The target was a DUF4168 domain-containing protein from Cyanophyceae.

Target sequence: MKTVTREDSATRATRRATFFTRKYAFSFVVACFLTAAATNHGNSKVFQCNRLVAIVNEAADAQPDALGQTITEDNRRLLKTAIQLDGYADQLELMEFSNQQIEGFQWQFIKLYRDTSKASGAVVTAPASNFKVVSQVNRTLIETQAREGSLVQAVNRYCQAE

Starting minibinder sequence: FPEKMLAYAQQMLPLIIKILGNLRKGARGIDPANADRQIDKYMAELRGVVQNVKDLKANPEATEEQRADLQELIDIFPLREKLAA

Predicted starting complex, target first:
């Protein structure tokens, strides 16, 4: 019952986002939970996909959606993000996937979260007068978000196929 | 001159974060019309900061190293193309 309710909301929202002409939807497709009885299958493809997607969606929710308050608050948010993303990478490292494609995705997300955590932390620890560090962090955050978008698309394509 | 370069780089970061955050909200279906409006707003603000960086790069007092550094900052934009890749 829980999986069916959650599946209906997440899958339909994703399909609607795909159907609607969204000006900015292309780069940030949220990973979709699958509809097939995922809670009742041990190591099936569907079950493994949903285990991976649960972590991926939690990690996406942990990322900040606003800065521009005080410097102290912005630093706190970025440090929290860095710690949380490392935590999600740690969680993924402890998970075992028998499906080789999903295991491949697992390690790509681990690397992505470690890279994003480093970038978030570097902004906080960089001296205020260091242009090159701030410029590099700007670039790294964009590049890791583009990698996340591509990776989520690949997960959705694989997990939603047969 | 170095202080202006740093200030512009620091101004870009919160705008990038707001754009990325609204992209994620829209992808999750959380008020996608508002998310798109917020992205338009912050993209316009970011475009303004990028224009200031371009103007600073054109300053005849800039060193070659400063011009290269400013060009790297300009090259972060356009976000849409980089995020689609």
């Amino acid at each position: 019952m829980k999986t069916v309710t959650r599946e209906d909301s997440a899958t339909r929202a994703t399909r609607r986002a795909t159907f609607f002409t969204r000006k900015y939807a292309f780069s940030f497709v949220v990973a979709c939970f699958l509809t097939a009885a995922a809670t009742n299958h041990g190591n099936s493809k569907v079950f493994q996909c949903n285990r991976l997607v649960a972590i991926v969606n939690e990690a996406a929710d942990a990322q900040p959606d606003a800065l521009g308050q005080t410097i102290t608050e912005d630093n706190r948010r970025l440090l929290k993000t860095a710690i949380q993303l490392d935590g999600y990478a740690d969680q993924l490292e402890l998970m075992e996937f028998s499906n080789q494609q999903i295991e491949g995705f697992q390690w790509q997300f681990i690397k992505l979260y470690r890279d994003t955590s480093k970038a978030s932390g570097a902004v906080v620890t960089a001296p205020a007068s260091n242009f090159k560090v701030v410029s590099q962090v700007n670039r790294t955050l964009i590049e890791t978000q583009a990698r996340e978008g591509s990776l989520v698309q690949a997960v959705n394509r694989y997990c939603q196929a047969e | 001159f170095p202080e202006k370069m740093l200030a512009y780089a620091q101004q870009m970061l919160p705008l990038i974060i707001k754009i990325l955050g609204n992209l994620r909200k829209g992808a999750r279906g959380i008020d996608p019309a508002n998310a798109d409006r917020q992205i338009d707003k912050y993209m316009a603000e970011l475009r303004g900061v990028v224009q200031n960086v371009k103007d600073l790069k054109a300053n005849p007092e800039a060193t070659e190293e400063q011009r290269a550094d400013l060009q790297e900052l300009i090259d972060i934009f356009p976000l849409r193309e980089k995020l689609a890749a």

Every structure described here, and every gain, loss or lack of change in binding, was computed rather than measured.

## Step 1: L83K

The replacement L83K, in the binder's third helix, was predicted to weaken binding greatly. Leucine had rested against target Q145 and A146, whereas the lysine variant could not be placed reliably on the target. A charge may have been poorly tolerated in this spot.

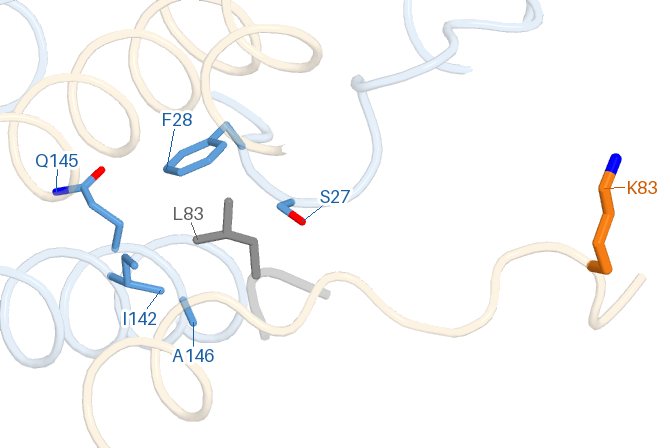
L83K laid onto the earlier pose, with the old side chain gray, the new one orange, and target residues including Q145 and A146 blue. In every panel, a dashed line is a polar contact in that particular model; the text counts only contacts that most of the models share.

## Step 2: E72L

Predicted affinity was lower with E72L, also in the third helix. The glutamate's backbone had hydrogen-bonded to target R139, but leucine only grazed R139 and S135. The binder shifted, and its L23, D36 and I39 lost their packing against target Y24, which may have added to the cost.

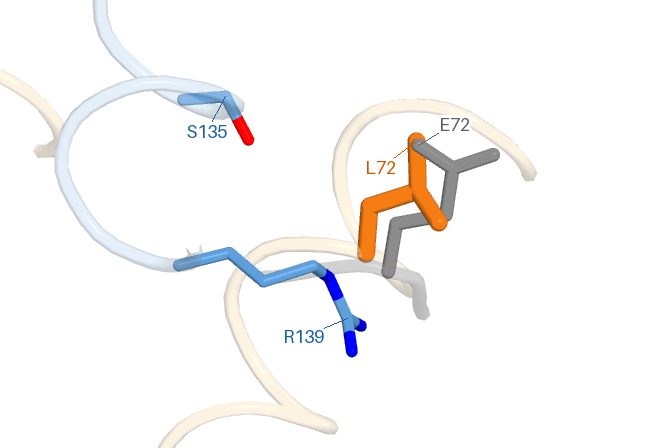
E72L beside target S135 and R139.

## Step 3: D69I

With D69I in the third helix, the design was much less likely to bind, by the model. Aspartate had packed against target F131 and formed a salt bridge with K132. No dependable binding arrangement emerged for isoleucine, perhaps because it could not supply that charge pairing.

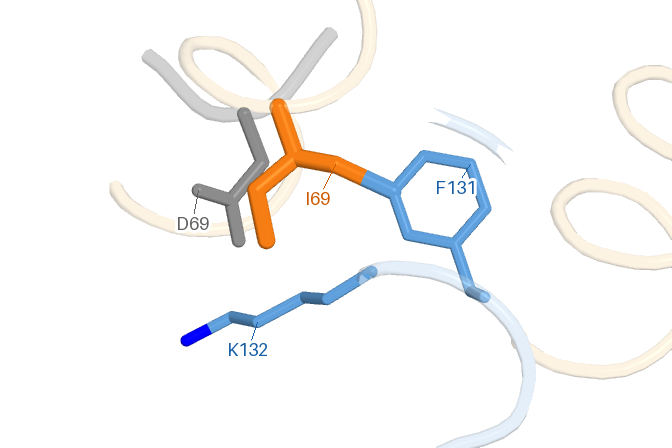
D69I with target F131 and K132.

## Step 4: L13W

In the first helix, L13W made predicted affinity far lower. Leucine had contacted target V123 and N138. Tryptophan kept V123, reached D74 and L78, and bonded to N138 through its backbone, while binder A84 left target F26. These contacts did not readily explain so large a loss, though the ring may have been too bulky.

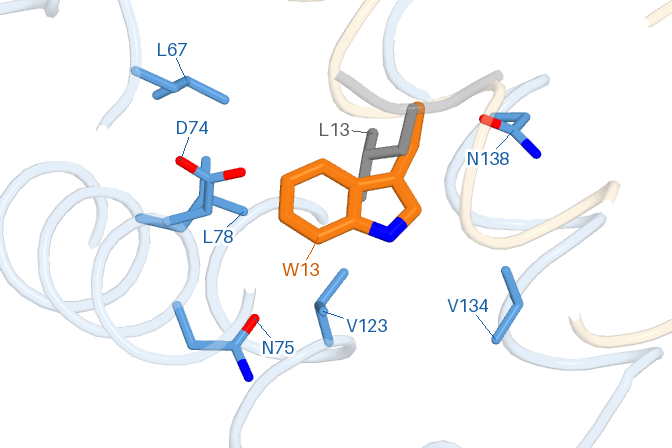
L13W among target D74, L78, V123 and N138.

## Step 5: R80A

R80A, in the third helix, was predicted to strengthen binding, and it displaced the starting design as the running best. Arginine had hydrogen-bonded to target Y24 but sat near the positive K23; alanine merely brushed I142. Relief of charge repulsion plausibly outweighed the lost bond. The binder also moved, gaining contacts that included a salt bridge from its K18 to target D74.

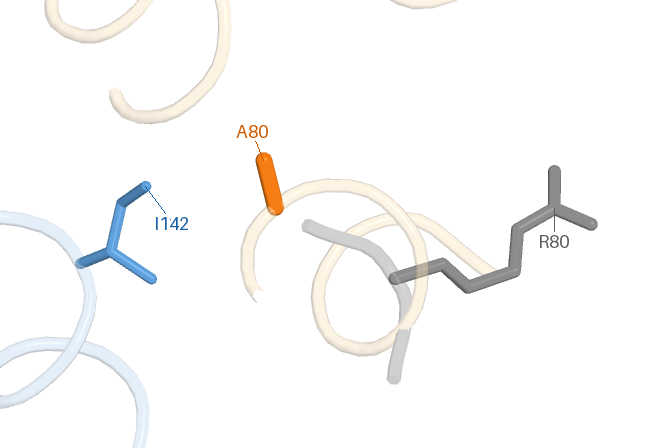
R80A near target I142, with the old binder laid onto the new pose.

## Step 6: L73W

Adding L73W to the running best lowered predicted affinity. Like leucine, tryptophan at this third-helix position lay against target F131 and S135, and it added a hydrogen bond to the F131 backbone. However, the binder shifted and its A9 lost contact with target V134 and N138, suggesting that accommodating the ring disturbed the first helix.

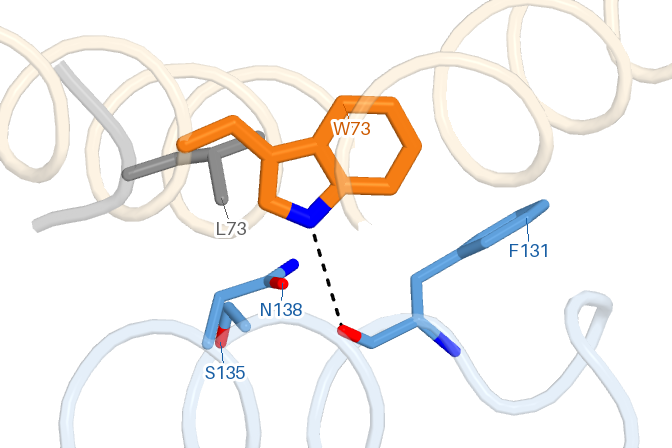
L73W with target F131, S135 and N138.

## Step 7: L20N

The first-helix replacement L20N made the design more likely to bind, by the model, and joined R80A in the running best. Leucine had packed against target L141 and Q145. Asparagine stayed against Q145 and hydrogen-bonded to the L141 backbone. Its amide can donate a bond to a backbone carbonyl, a likely source of the gain, although contacts also changed elsewhere along the helix.

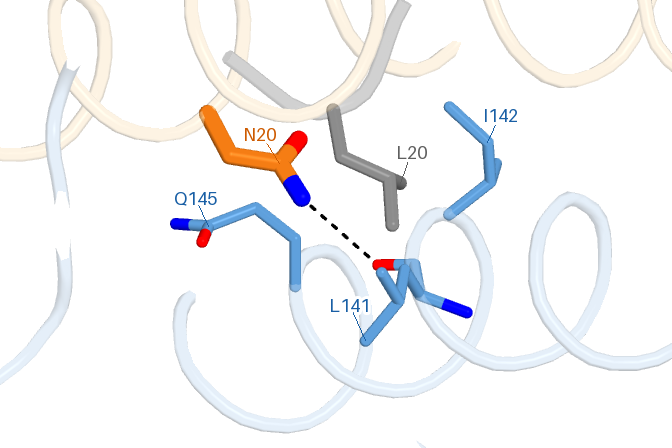
L20N beside target L141, I142 and Q145.

## Step 8: N20E

At the same position, N20E was predicted to weaken binding, so asparagine stayed. Glutamate preserved the packing with target Q145 but lost the bond to L141. A charged carboxylate cannot donate a hydrogen bond, which supported the idea that a donor mattered here more than polarity alone.

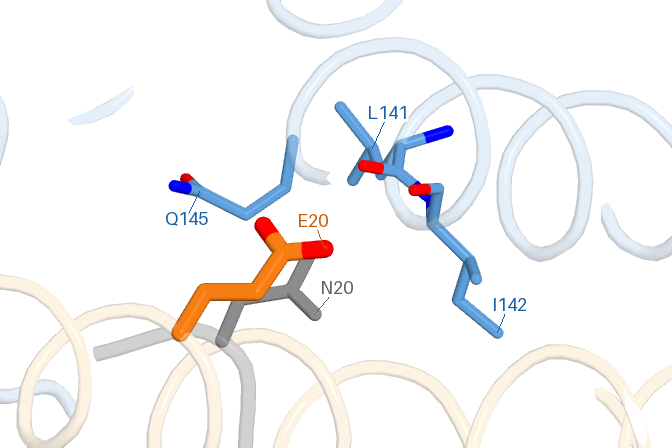
N20E beside target L141, I142 and Q145.

## Step 9: A85L

Predicted affinity was about the same with A85L, at the binder's C-terminus, and the replacement was not kept. Alanine had no consistent partner, and leucine only skimmed target R12 and R15, probably burying too little surface to matter.

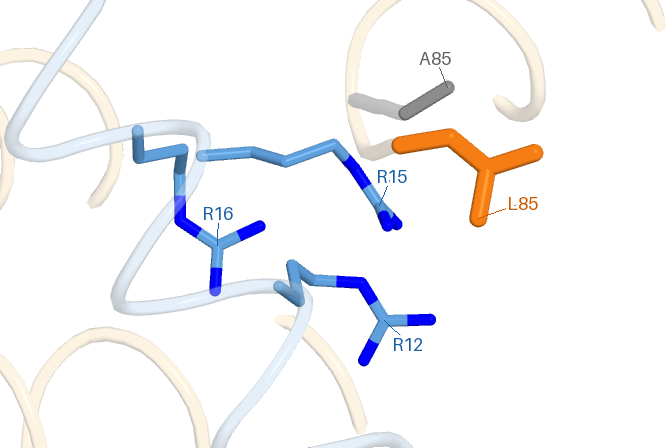
A85L near target R12, R15 and R16.

## Step 10: L23Q

L23Q, in the first helix, had little effect on predicted binding and was set aside. Glutamine turned leucine's faint contact with target Q145 into a hydrogen bond, while binder L83 lost its packing with target I142. That loss, or the cost of stripping water from the amide, may have offset the bond.

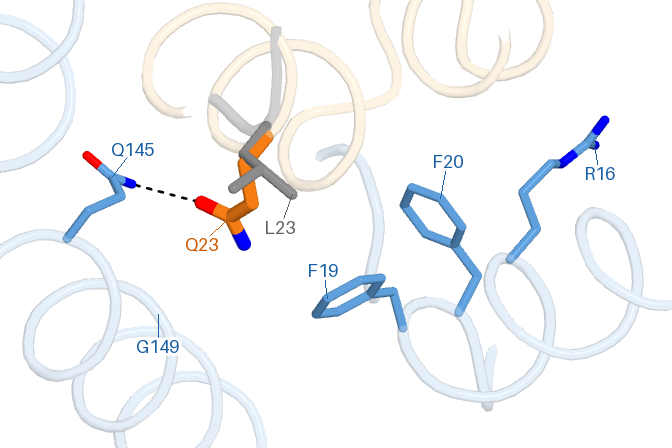
L23Q with target F19, F20 and Q145.

## Step 11: P2S

By the model, P2S left the design about as likely to bind, and the running best was unchanged. Neither proline nor serine, at the start of the first helix, made lasting contact with the target.

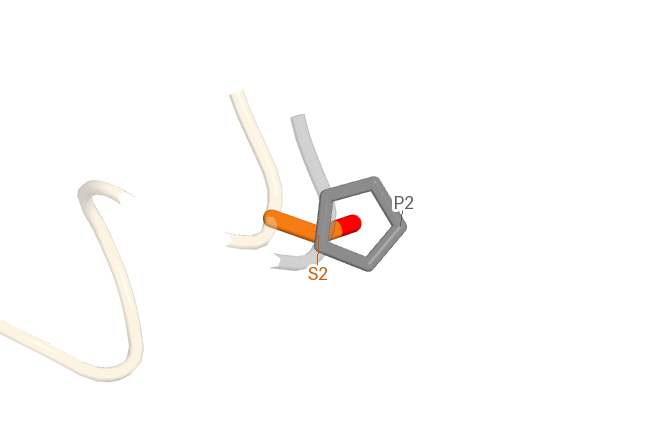
P2S, with no target residue close enough to be drawn.

## Step 12: R24E

Predicted affinity was much lower after R24E in the first helix. Arginine had lain against target A60 and Q63 and hydrogen-bonded to Q145 and the P64 backbone. Glutamate retained only the Q145 bond and brought a negative charge near target E148. Binder I17 also lost target P64 and A66, so repulsion probably compounded a looser hold on that loop.

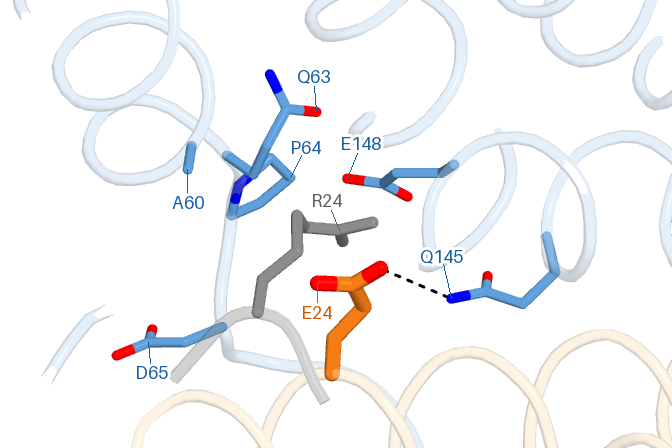
R24E among target A60, Q63, P64, Q145 and E148.

## Step 13: R24N

R24N was predicted to weaken binding, though less severely than R24E, and arginine remained. Asparagine likewise kept only the bond to target Q145, and binder I17 again lost target P64 and A66. A loss even with a neutral side chain suggested that arginine's reach to the loop was valuable in itself.

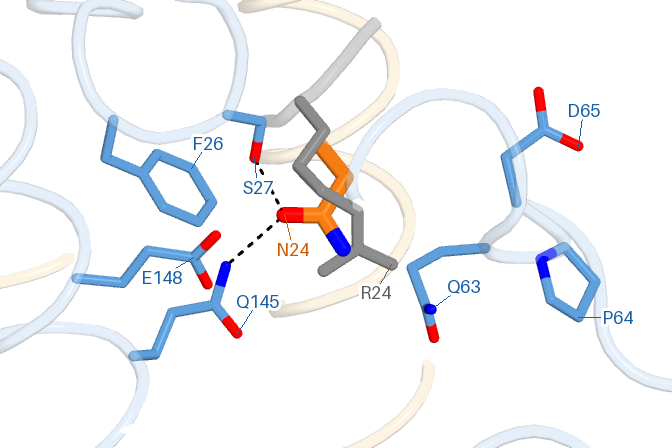
R24N with target Q63, P64 and Q145.

## Step 14: R28K

The first-helix replacement R28K left predicted affinity essentially level and was not adopted. Lysine maintained arginine's salt bridge with target D61 and added packing against target F28, while binder K25 lost its bridge to target D65. Either positive side chain appeared adequate.

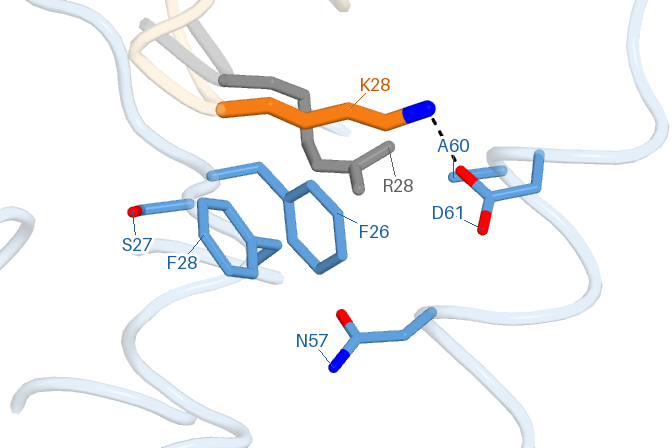
R28K near target F28 and D61.

## Step 15: I16N

With I16N in the first helix, the design was less likely to bind, by the model. Isoleucine had packed against target N138 and I142. Asparagine still touched I142 and now hydrogen-bonded to N138, but the bond apparently did not repay the loss of a branched, nonpolar surface.

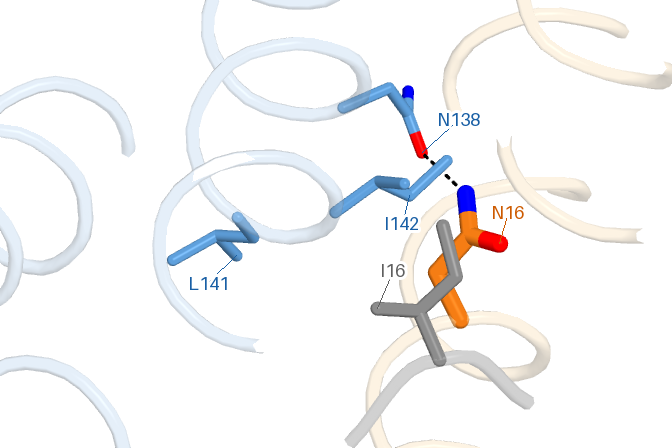
I16N beside target N138, L141 and I142.

## Step 16: D36S

D36S, in the second helix, made no appreciable difference to predicted affinity and was not carried forward. Aspartate had no stable target contact in the running best, whereas serine hydrogen-bonded to target R16 and the A13 backbone. Why these bonds brought no benefit was unclear.

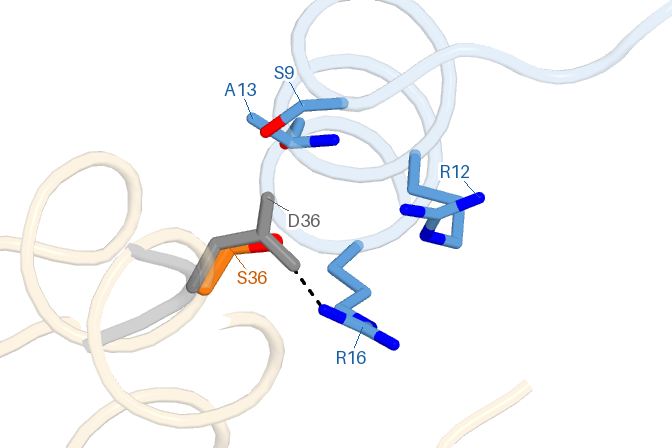
D36S near target A13 and R16.

## Step 17: L73R

The third-helix replacement L73R was predicted to weaken binding. Arginine kept leucine's packing against target F131 and S135 and added a bond to S135, but binder A9 and D69 both lost their packing with F131. As with tryptophan, a larger residue seemed to gain a local bond at its neighbours' expense.

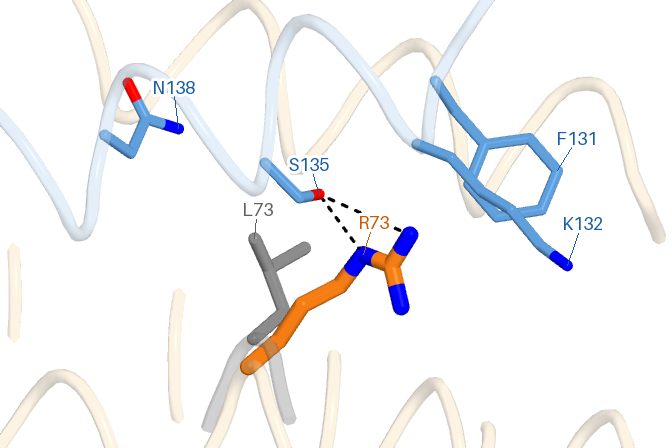
L73R with target F131, K132 and S135.

## What the predictions favored

The overall best design was R80A+L20N, whose predicted affinity was far higher than that of the starting design.

Final sequence: FPEKMLAYAQQMLPLIIKINGNLRKGARGIDPANADRQIDKYMAELRGVVQNVKDLKANPEATEEQRADLQELIDIFPLAEKLAA

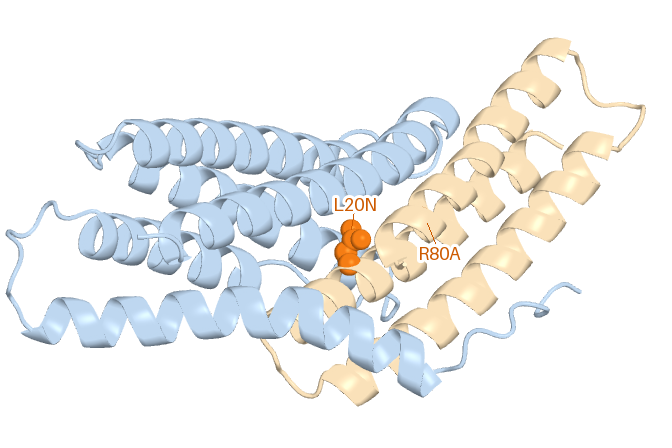
The final complex, with the target pale blue, the binder pale orange and the side chains of R80A+L20N as orange spheres.

The binder's first and third helices carried the modelled interface. On the first, the predictions favored leucine over tryptophan at 13 beside target V123, nonpolar isoleucine at 16 against N138 and I142, and a small hydrogen-bond donor at 20 for the L141 backbone. They also favored arginine at binder position 24, reaching target P64 and Q145, and accepted either arginine or lysine at 28 opposite D61.

On the third helix, they favored aspartate at 69 for target K132, glutamate over leucine at 72, leucine at 73 against F131, small neutral alanine at 80, and leucine at 83 against Q145 and A146. The features to avoid in the binder, by the model, were extra bulk at 13 or 73, negative charge at 20 or 24, and positive charge at 80 or 83.